Biochemist: The target is the inner membrane protein YjjP from Gammaproteobacteria, possibly just one domain of it: MMMEQAYQRGVTRACVQTALLLLQHGAESTVVVQMAQRLGIALGVESVECALTANAVVITTLSNQHCITTVRKIPIKASICKW

The starting binder is a 126-residue nanobody: QVQLQESGGGLVQAGGSLRLSCAASGNISSLIAMGWYRQAPGKERELVASIITEEVIKYADSVKGRFTISRDNAKNTVYLQMNSLKPEDTAVYYCAAIDIFGDIDSFFSESSYDYWGQGTQVTVSS

Here is the predicted structure of the unmutated complex.
Amino acid sequence: MMMEQAYQRGVTRACVQTALLLLQHGAESTVVVQMAQRLGIALGVESVECALTANAVVITTLSNQHCITTVRKIPIKASICKW
Amino acid sequence: QVQLQESGGGLVQAGGSLRLSCAASGNISSLIAMGWYRQAPGKERELVASIITEEVIKYADSVKGRFTISRDNAKNTVYLQMNSLKPEDTAVYYCAAIDIFGDIDSFFSESSYDYWGQGTQVTVSS
């Protein structure tokens, strides 16, 4: 299936938002990476790479030889304590 | 818990339009997607449309070009604008939502939707 770049950008943003939401709810980094990857694949990209640093989430999606990367800052209030 | 409340159903002539609304309330911070399913009498429930973001939307082939899903994040409400309605669109329409902590491996399958509304009847007369 050929994927438009606008759609792929949307998928990449959805993956980043999912990762941030999981971090805010205290998920372990392994779970965060796996869920971001599963979401992107389910939405039709070929692969998802997710890097978690102390300060940021970096997600790159690949579809039709086109990579789209989104970087978002991890809010300082993200914690293991669940609200 | 999450509560989903549909509104906007009713009786309409073929070729007409309706707009469905679904308001989400409760512990909604973990919802990542919302959508609409429908079930006609004697048929299996089927996906109509789902939305994660304004850019990530899926439609059933039978409604593409006629139905539009949209989201008002401020109100936590999802809309389904249904244009050019046909008698075969007659069904109970259900709002549904996906929780991030549910099973998302089958993201667009019915089993991925953790919360469901009570349904609203849409009847299209010829």

How does it sit?

Structural biologist: All structures and outcomes here are computed, with no lab measurement behind them. Numbering runs sequentially along each chain, not by an antibody scheme.

The nanobody lays CDR2 and CDR3 against a largely helical surface. In CDR2, I52 meets the target's L43, T53 meets A14, V56 covers Y7, G10, V11 and L43, and E55 lies against G10 and forms a salt bridge with R13. In CDR3, I100 rests on the target's T18, L21 and L22, F101 on L22 and H25, I104 on M35, F107 on L39 and F108 on L43, while D105 pairs with R38. Each variant is compared with the incumbent, the best design so far.

Biochemist: Does I100K in CDR3 make the nanobody bind better?

Structural biologist: No, it is predicted to bind worse. The isoleucine sits against the target's T18, L21 and L22, whereas the lysine variant cannot be placed with confidence. Burying a charge against that mostly greasy patch is probably costly.

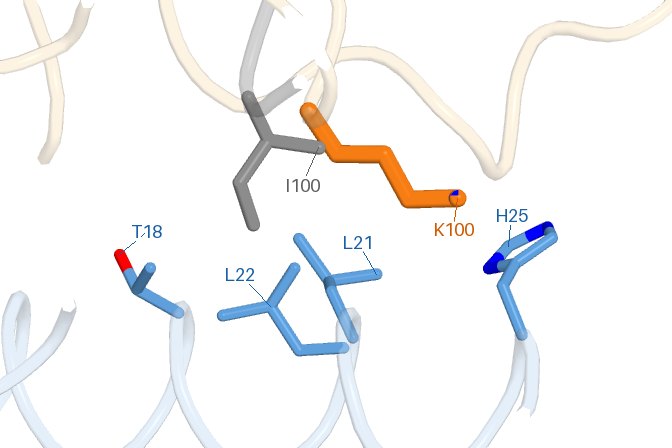
I100K near the target's T18, L21, L22 and H25, with the old side chain gray, the new one orange and target residues blue. Dashes in these pictures mark polar contacts in a single prediction; the text follows the consensus of the predictions, so the two can differ.

Biochemist: Should I worry that E55A in CDR2 might wreck binding?

Structural biologist: No, it seems to leave predicted binding about where it was. The salt bridge to the target's R13 goes, but alanine keeps G10 and lies against R13 and A14. The pose shifts: the binder's T53 hydrogen-bonds to Q17 and F108 reaches L39, while I52 leaves L43. Those gains may offset the losses. The starting design remains the incumbent.

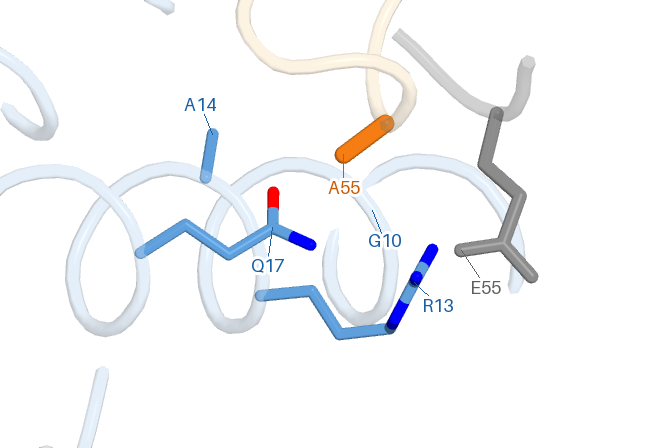
E55A with the target's G10, R13, A14 and Q17, the old binder laid onto the new pose.

Biochemist: Will the target be bound less tightly after T53N in CDR2 and F108P in CDR3?

Structural biologist: No, more tightly, by the prediction. Threonine only rests on the target's A14; asparagine also meets Q17 and hydrogen-bonds to T18 and the A14 backbone, as suits an amide that can both donate and accept. Proline gives up the phenylalanine's contact with L43. The binder's E55 settles against R13 and A14, and F107 leaves L39. Neither mutation can take the credit alone, and both go into the new incumbent.

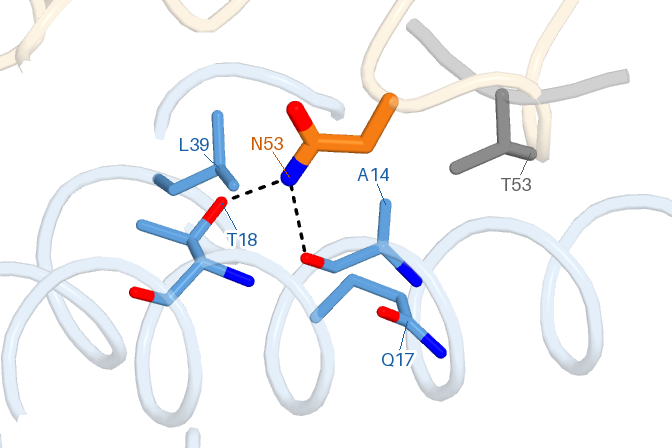
T53N with the target's A14, Q17, T18 and L39, the old binder laid onto the new pose.

Biochemist: Would ordering F107M, in CDR3, give me a better binder than I have now?

Structural biologist: No, expect a worse one. In the incumbent, the ring lies against the target's A42 and L43. Methionine finds no lasting contact, and the nanobody adopts a different pose. A flexible chain may be a poor stand-in for the ring in this setting.

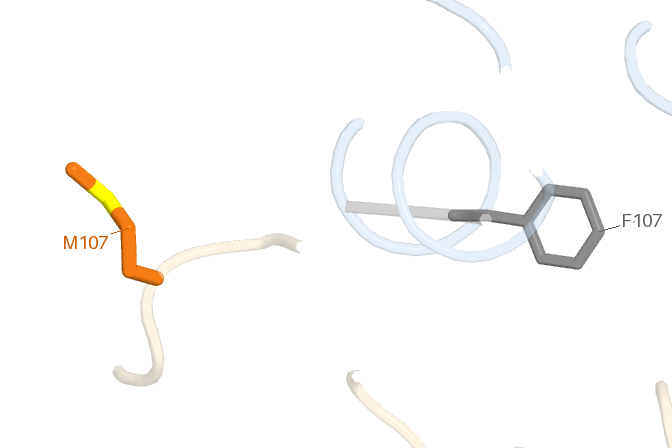
F107M, the old binder laid onto the new pose, with no target residue close enough to be drawn.

Biochemist: Should I32H in CDR1 be considered a gain-of-binding variant?

Structural biologist: No, the modelled loss of binding is large. The isoleucine only grazes the target's T18, yet with histidine no reliable complex emerges. So faint a contact doesn't explain that; perhaps the polar ring disturbs how the binder's loops fit together.

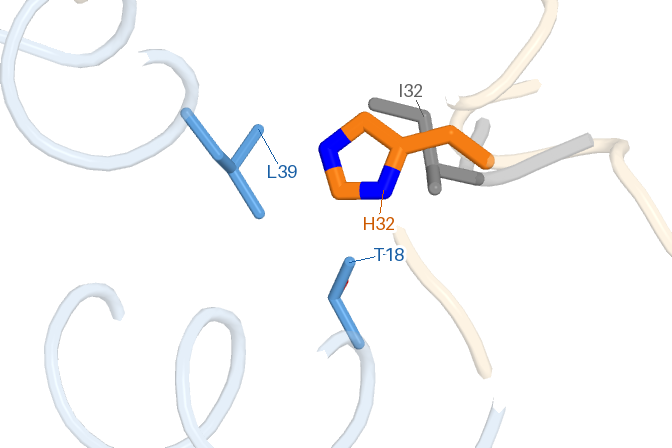
I32H with the target's T18 and L39, the variant laid onto the earlier design's pose.

Biochemist: Do I100W and F107V together in CDR3 improve binding?

Structural biologist: No, predicted binding is far worse. The incumbent has I100 against the target's T18 and L22, and F107 against A42 and L43; the variant has no trustworthy placement. Tryptophan may be too bulky for its spot, or valine too short for its own, and the pair can't tell us which.

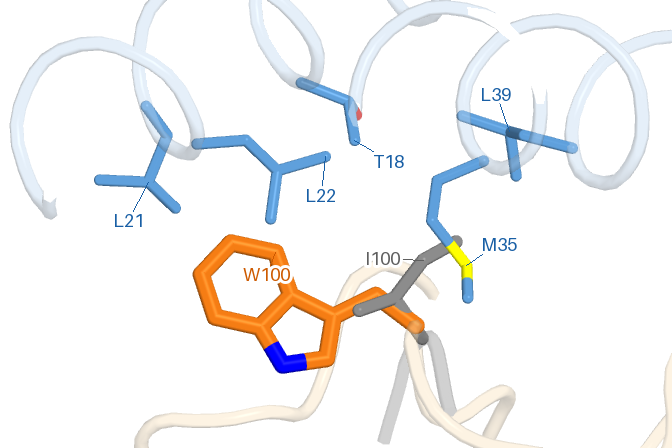
I100W with the target's T18, L21, L22, M35 and L39.

Biochemist: I'm worried about N53T in CDR2 combined with D105T in CDR3. Should I be?

Structural biologist: No, computed binding hardly changes. Back at threonine, position 53 loses its hydrogen bonds and keeps only the target's A14. T105 replaces the salt bridge to R38 with a hydrogen bond and close contact. The binder's S30 picks up H25 and I32 picks up L21, while E55 loosens against R13 and A14 and F107 leaves A42. The changes may cancel, and the incumbent stays.

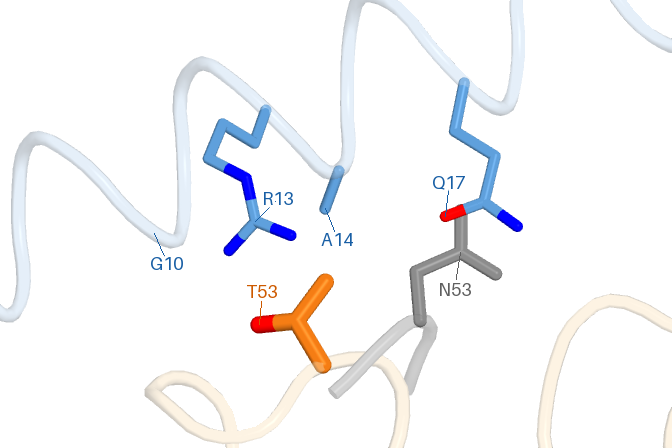
N53T with the target's G10, R13, A14 and Q17, the old binder laid onto the new pose.

Biochemist: Will the target be held less tightly after E55D in CDR2 plus I100N in CDR3?

Structural biologist: Yes, much less tightly, according to the prediction. The binder's E55 lies against R13 and A14, with a salt bridge to the arginine, and I100 covers T18 and L22. The variant's position on the target is uncertain. Aspartate keeps the charge but shortens the reach, while asparagine puts a polar group on a greasy patch. I suspect the latter, given I100K and the tolerance of E55A, but neither is isolated here.

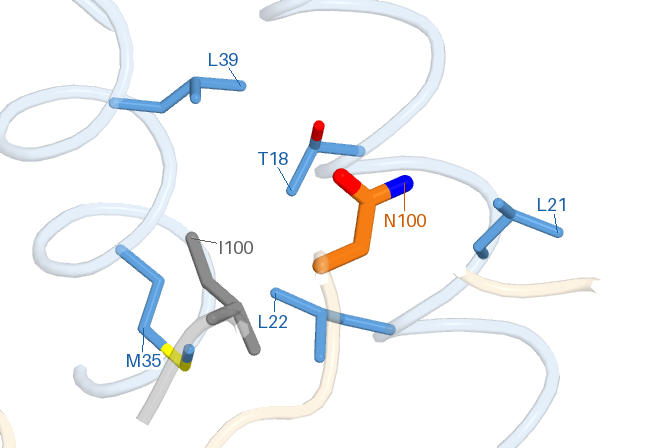
I100N with the target's T18, L21, L22, M35 and L39.

Biochemist: Would ordering I104P with F107L, both in CDR3, get me a better binder?

Structural biologist: No, a roughly equivalent one is predicted. In the incumbent, I104 contacts the target's R38 and L39; proline meets M35 instead. Leucine at 107 doesn't hold the ring's contacts with A42 and L43. The pose shifts, bringing the binder's I32 to L39 and I52 to Y7, while N53 trades its A14 contacts and its snug fit against Q17 for a hydrogen bond to Q17. Apparently F107 can be spared when other contacts compensate. Neither mutation is kept.

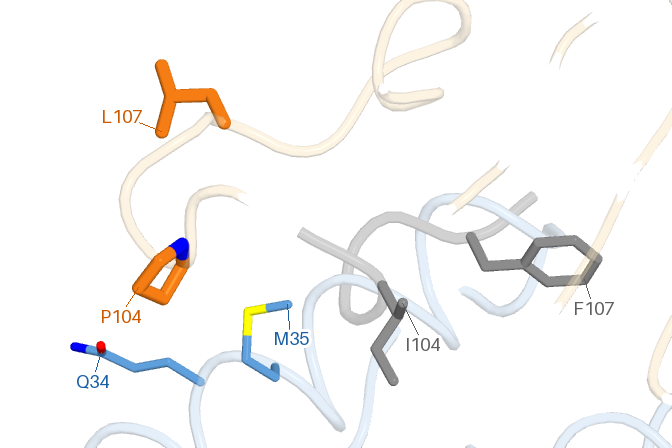
I104P and F107L with the target's Q34 and M35, the old binder laid onto the new pose.

Biochemist: Does N53A with E55A, both in CDR2, count as a gain-of-binding variant?

Structural biologist: No, it loses a great deal of predicted binding. Alanines cannot make N53's hydrogen bonds to the target's A14 and T18 or E55's salt bridge to R13, and no dependable pose remains. E55A was tolerated in the starting design, where T53 could bond to Q17, so this loop may need a polar anchor at one position or the other.

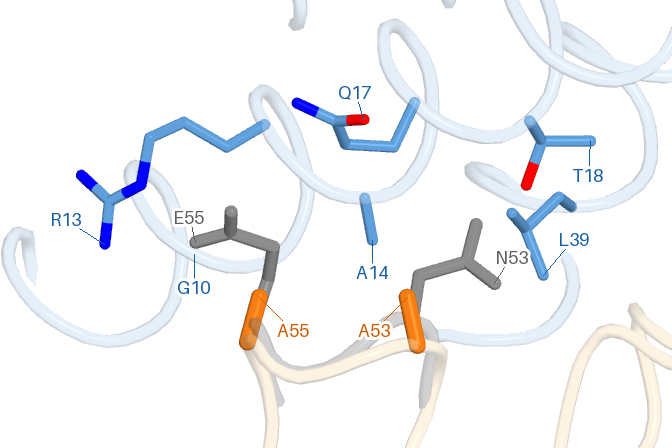
E55A and N53A with the target's G10, R13, A14, Q17, T18 and L39, the variant laid onto the earlier design's pose.

Biochemist: Do L31S in CDR1 and K58S in CDR2 make it bind better?

Structural biologist: No, it is expected to bind far worse. The binder's L31 only brushes the target's L21, and K58 only brushes Y7, yet the double serine variant yields no credible complex. Those light contacts don't account for the drop, and either mutation could be responsible.

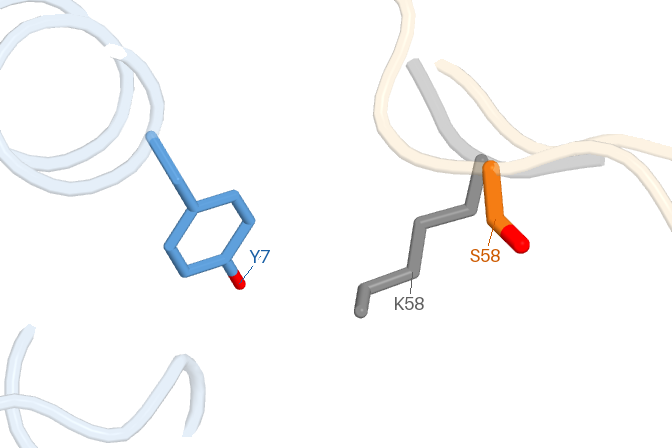
K58S with the target's Y7, the variant laid onto the earlier design's pose.

Biochemist: Should I worry that K58R in CDR2 might wreck binding?

Structural biologist: No, it is predicted to enhance it. Lysine skims the target's Y7, and arginine skims both Y7 and L43. Arginine keeps the positive charge and adds a flat end that can lie against a tyrosine, which may help, though such marginal contacts are thin evidence. K58R joins the incumbent.

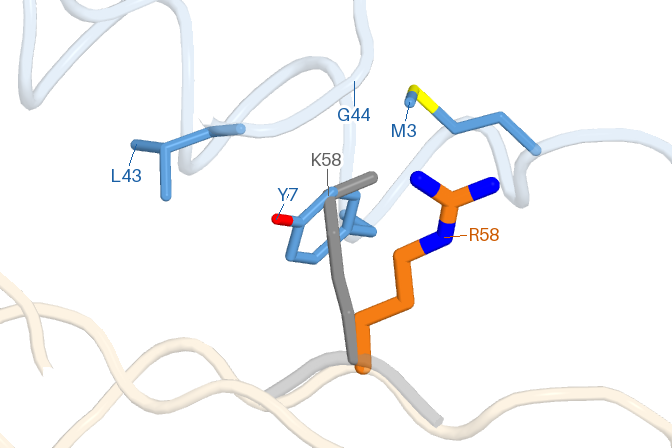
K58R with the target's M3, Y7, L43 and G44, the old binder laid onto the new pose.

Biochemist: Will the target be bound less tightly after N53H in CDR2 and F101W in CDR3?

Structural biologist: Yes, less tightly in the prediction. In this incumbent N53 only grazes the target's Q17, and histidine sits more firmly against it. Tryptophan keeps the phenylalanine's contacts with L22 and H25 and adds A27. The extra contact doesn't explain the loss, and I can't assign it to either of the larger side chains.

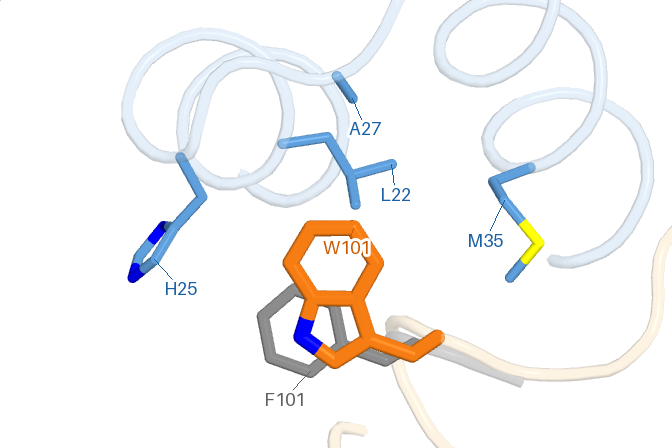
F101W with the target's L22, H25, A27 and M35.

Biochemist: Would ordering S109D, in CDR3, give me a better binder?

Structural biologist: No, a worse one, as modelled. Neither serine nor aspartate holds a persistent contact with the target, so the contacts offer no explanation. Another negative charge might unsettle a loop that already carries D103, D105 and E110.

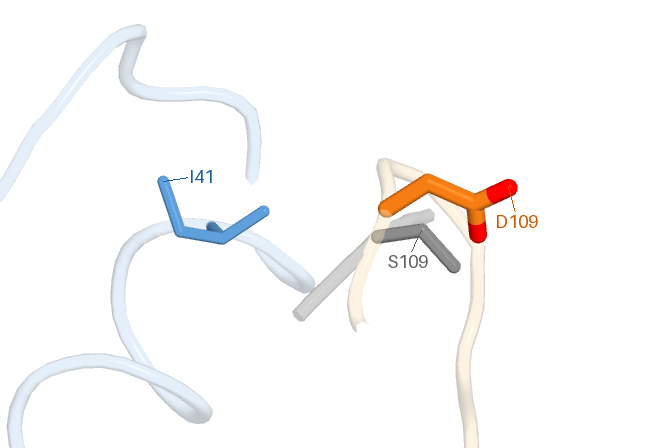
S109D with the target's I41.

Biochemist: Should R58W in CDR2 be considered a gain-of-binding variant?

Structural biologist: No, predicted binding falls sharply. Arginine lightly touches the target's Y7 and L43, while the tryptophan variant settles nowhere convincingly. Taking lysine, arginine, tryptophan and the paired serine together, this position seems to prefer a long, flexible, positively charged side chain.

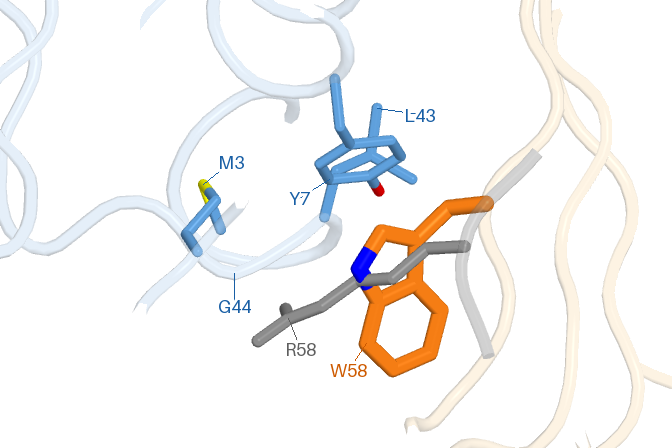
R58W with the target's M3, Y7, L43 and G44.

Biochemist: Does I52A in CDR2 make the nanobody bind better?

Structural biologist: Yes, predicted binding goes up a lot. Isoleucine makes only glancing contact with the target's A14 and L43, whereas the smaller alanine sits properly against L43. CDR3 gains too: the binder's D103 forms a backbone hydrogen bond with R38, and E110 meets G44. Trimming the branched side chain probably lets the nanobody seat more closely. This becomes the incumbent.

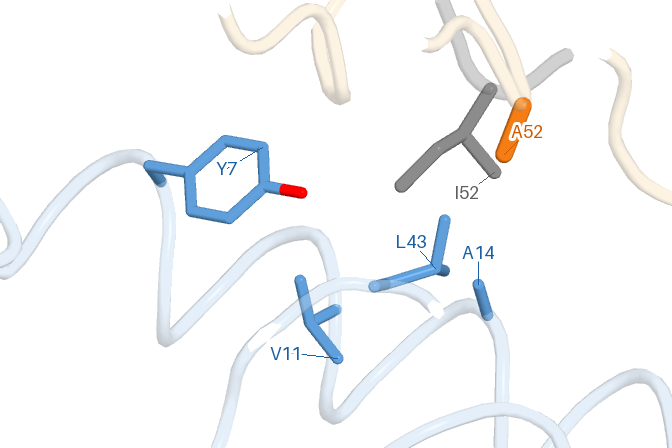
I52A with the target's Y7, V11, A14 and L43.

Biochemist: I'm worried F101N in CDR3 might wreck binding. Should I be?

Structural biologist: Yes, binding is predicted to worsen. The ring lies against the target's L22 and H25, and asparagine keeps hold of neither, presumably being too small and polar to cover them. The binder's I104 gains V31, but P108 loses R38 and I41, and E110 loses G44. The incumbent stays.

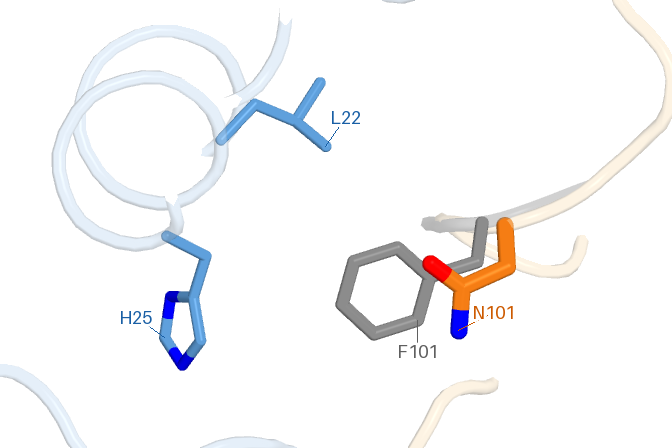
F101N with the target's L22 and H25.

Biochemist: Which design comes out best overall?

Structural biologist: The one carrying I52A, T53N, K58R and F108P, which has a confidently modelled interface and is predicted to bind far better than the start: QVQLQESGGGLVQAGGSLRLSCAASGNISSLIAMGWYRQAPGKERELVASIANEEVIRYADSVKGRFTISRDNAKNTVYLQMNSLKPEDTAVYYCAAIDIFGDIDSFPSESSYDYWGQGTQVTVSS

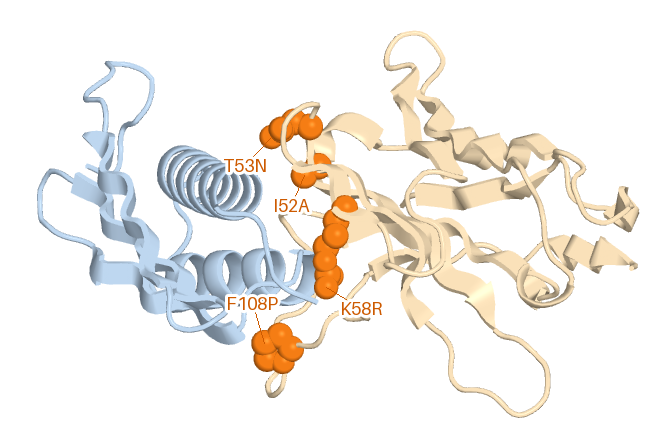
The whole final complex, target pale blue and binder pale orange, with side chains that differ from the start as orange spheres.

Biochemist: So what does this target want from a binder?

Structural biologist: The predictions favor nonpolar cover for its helices: the binder's I100 on T18, L21 and L22, F101 on L22 and H25, V56 on Y7, G10 and V11, I32 on L39, and I104 on Q34 and M35. They also favor a small residue at 52 against the target's L43 and arginine at 58 beside Y7.

Polar partners meet the target's arginines. The binder's E55 pairs with R13, and it appears safest to keep a polar side chain at 53 or 55. The target's R38 has a salt bridge with D114 and backbone hydrogen bonds with D103 and S112, while the binder's P108 rests against R38 and I41. Those contacts are modelled in the final design, but their separate worth is untested.

The predictions argue against lysine at 100, asparagine at 101, histidine at 32, tryptophan at 58, methionine at 107 and aspartate at 109, and against reducing both 53 and 55 to alanine. They also favor care with residues that hardly touch the target, since changes at 32, 52 and 58 have some of the largest computed effects.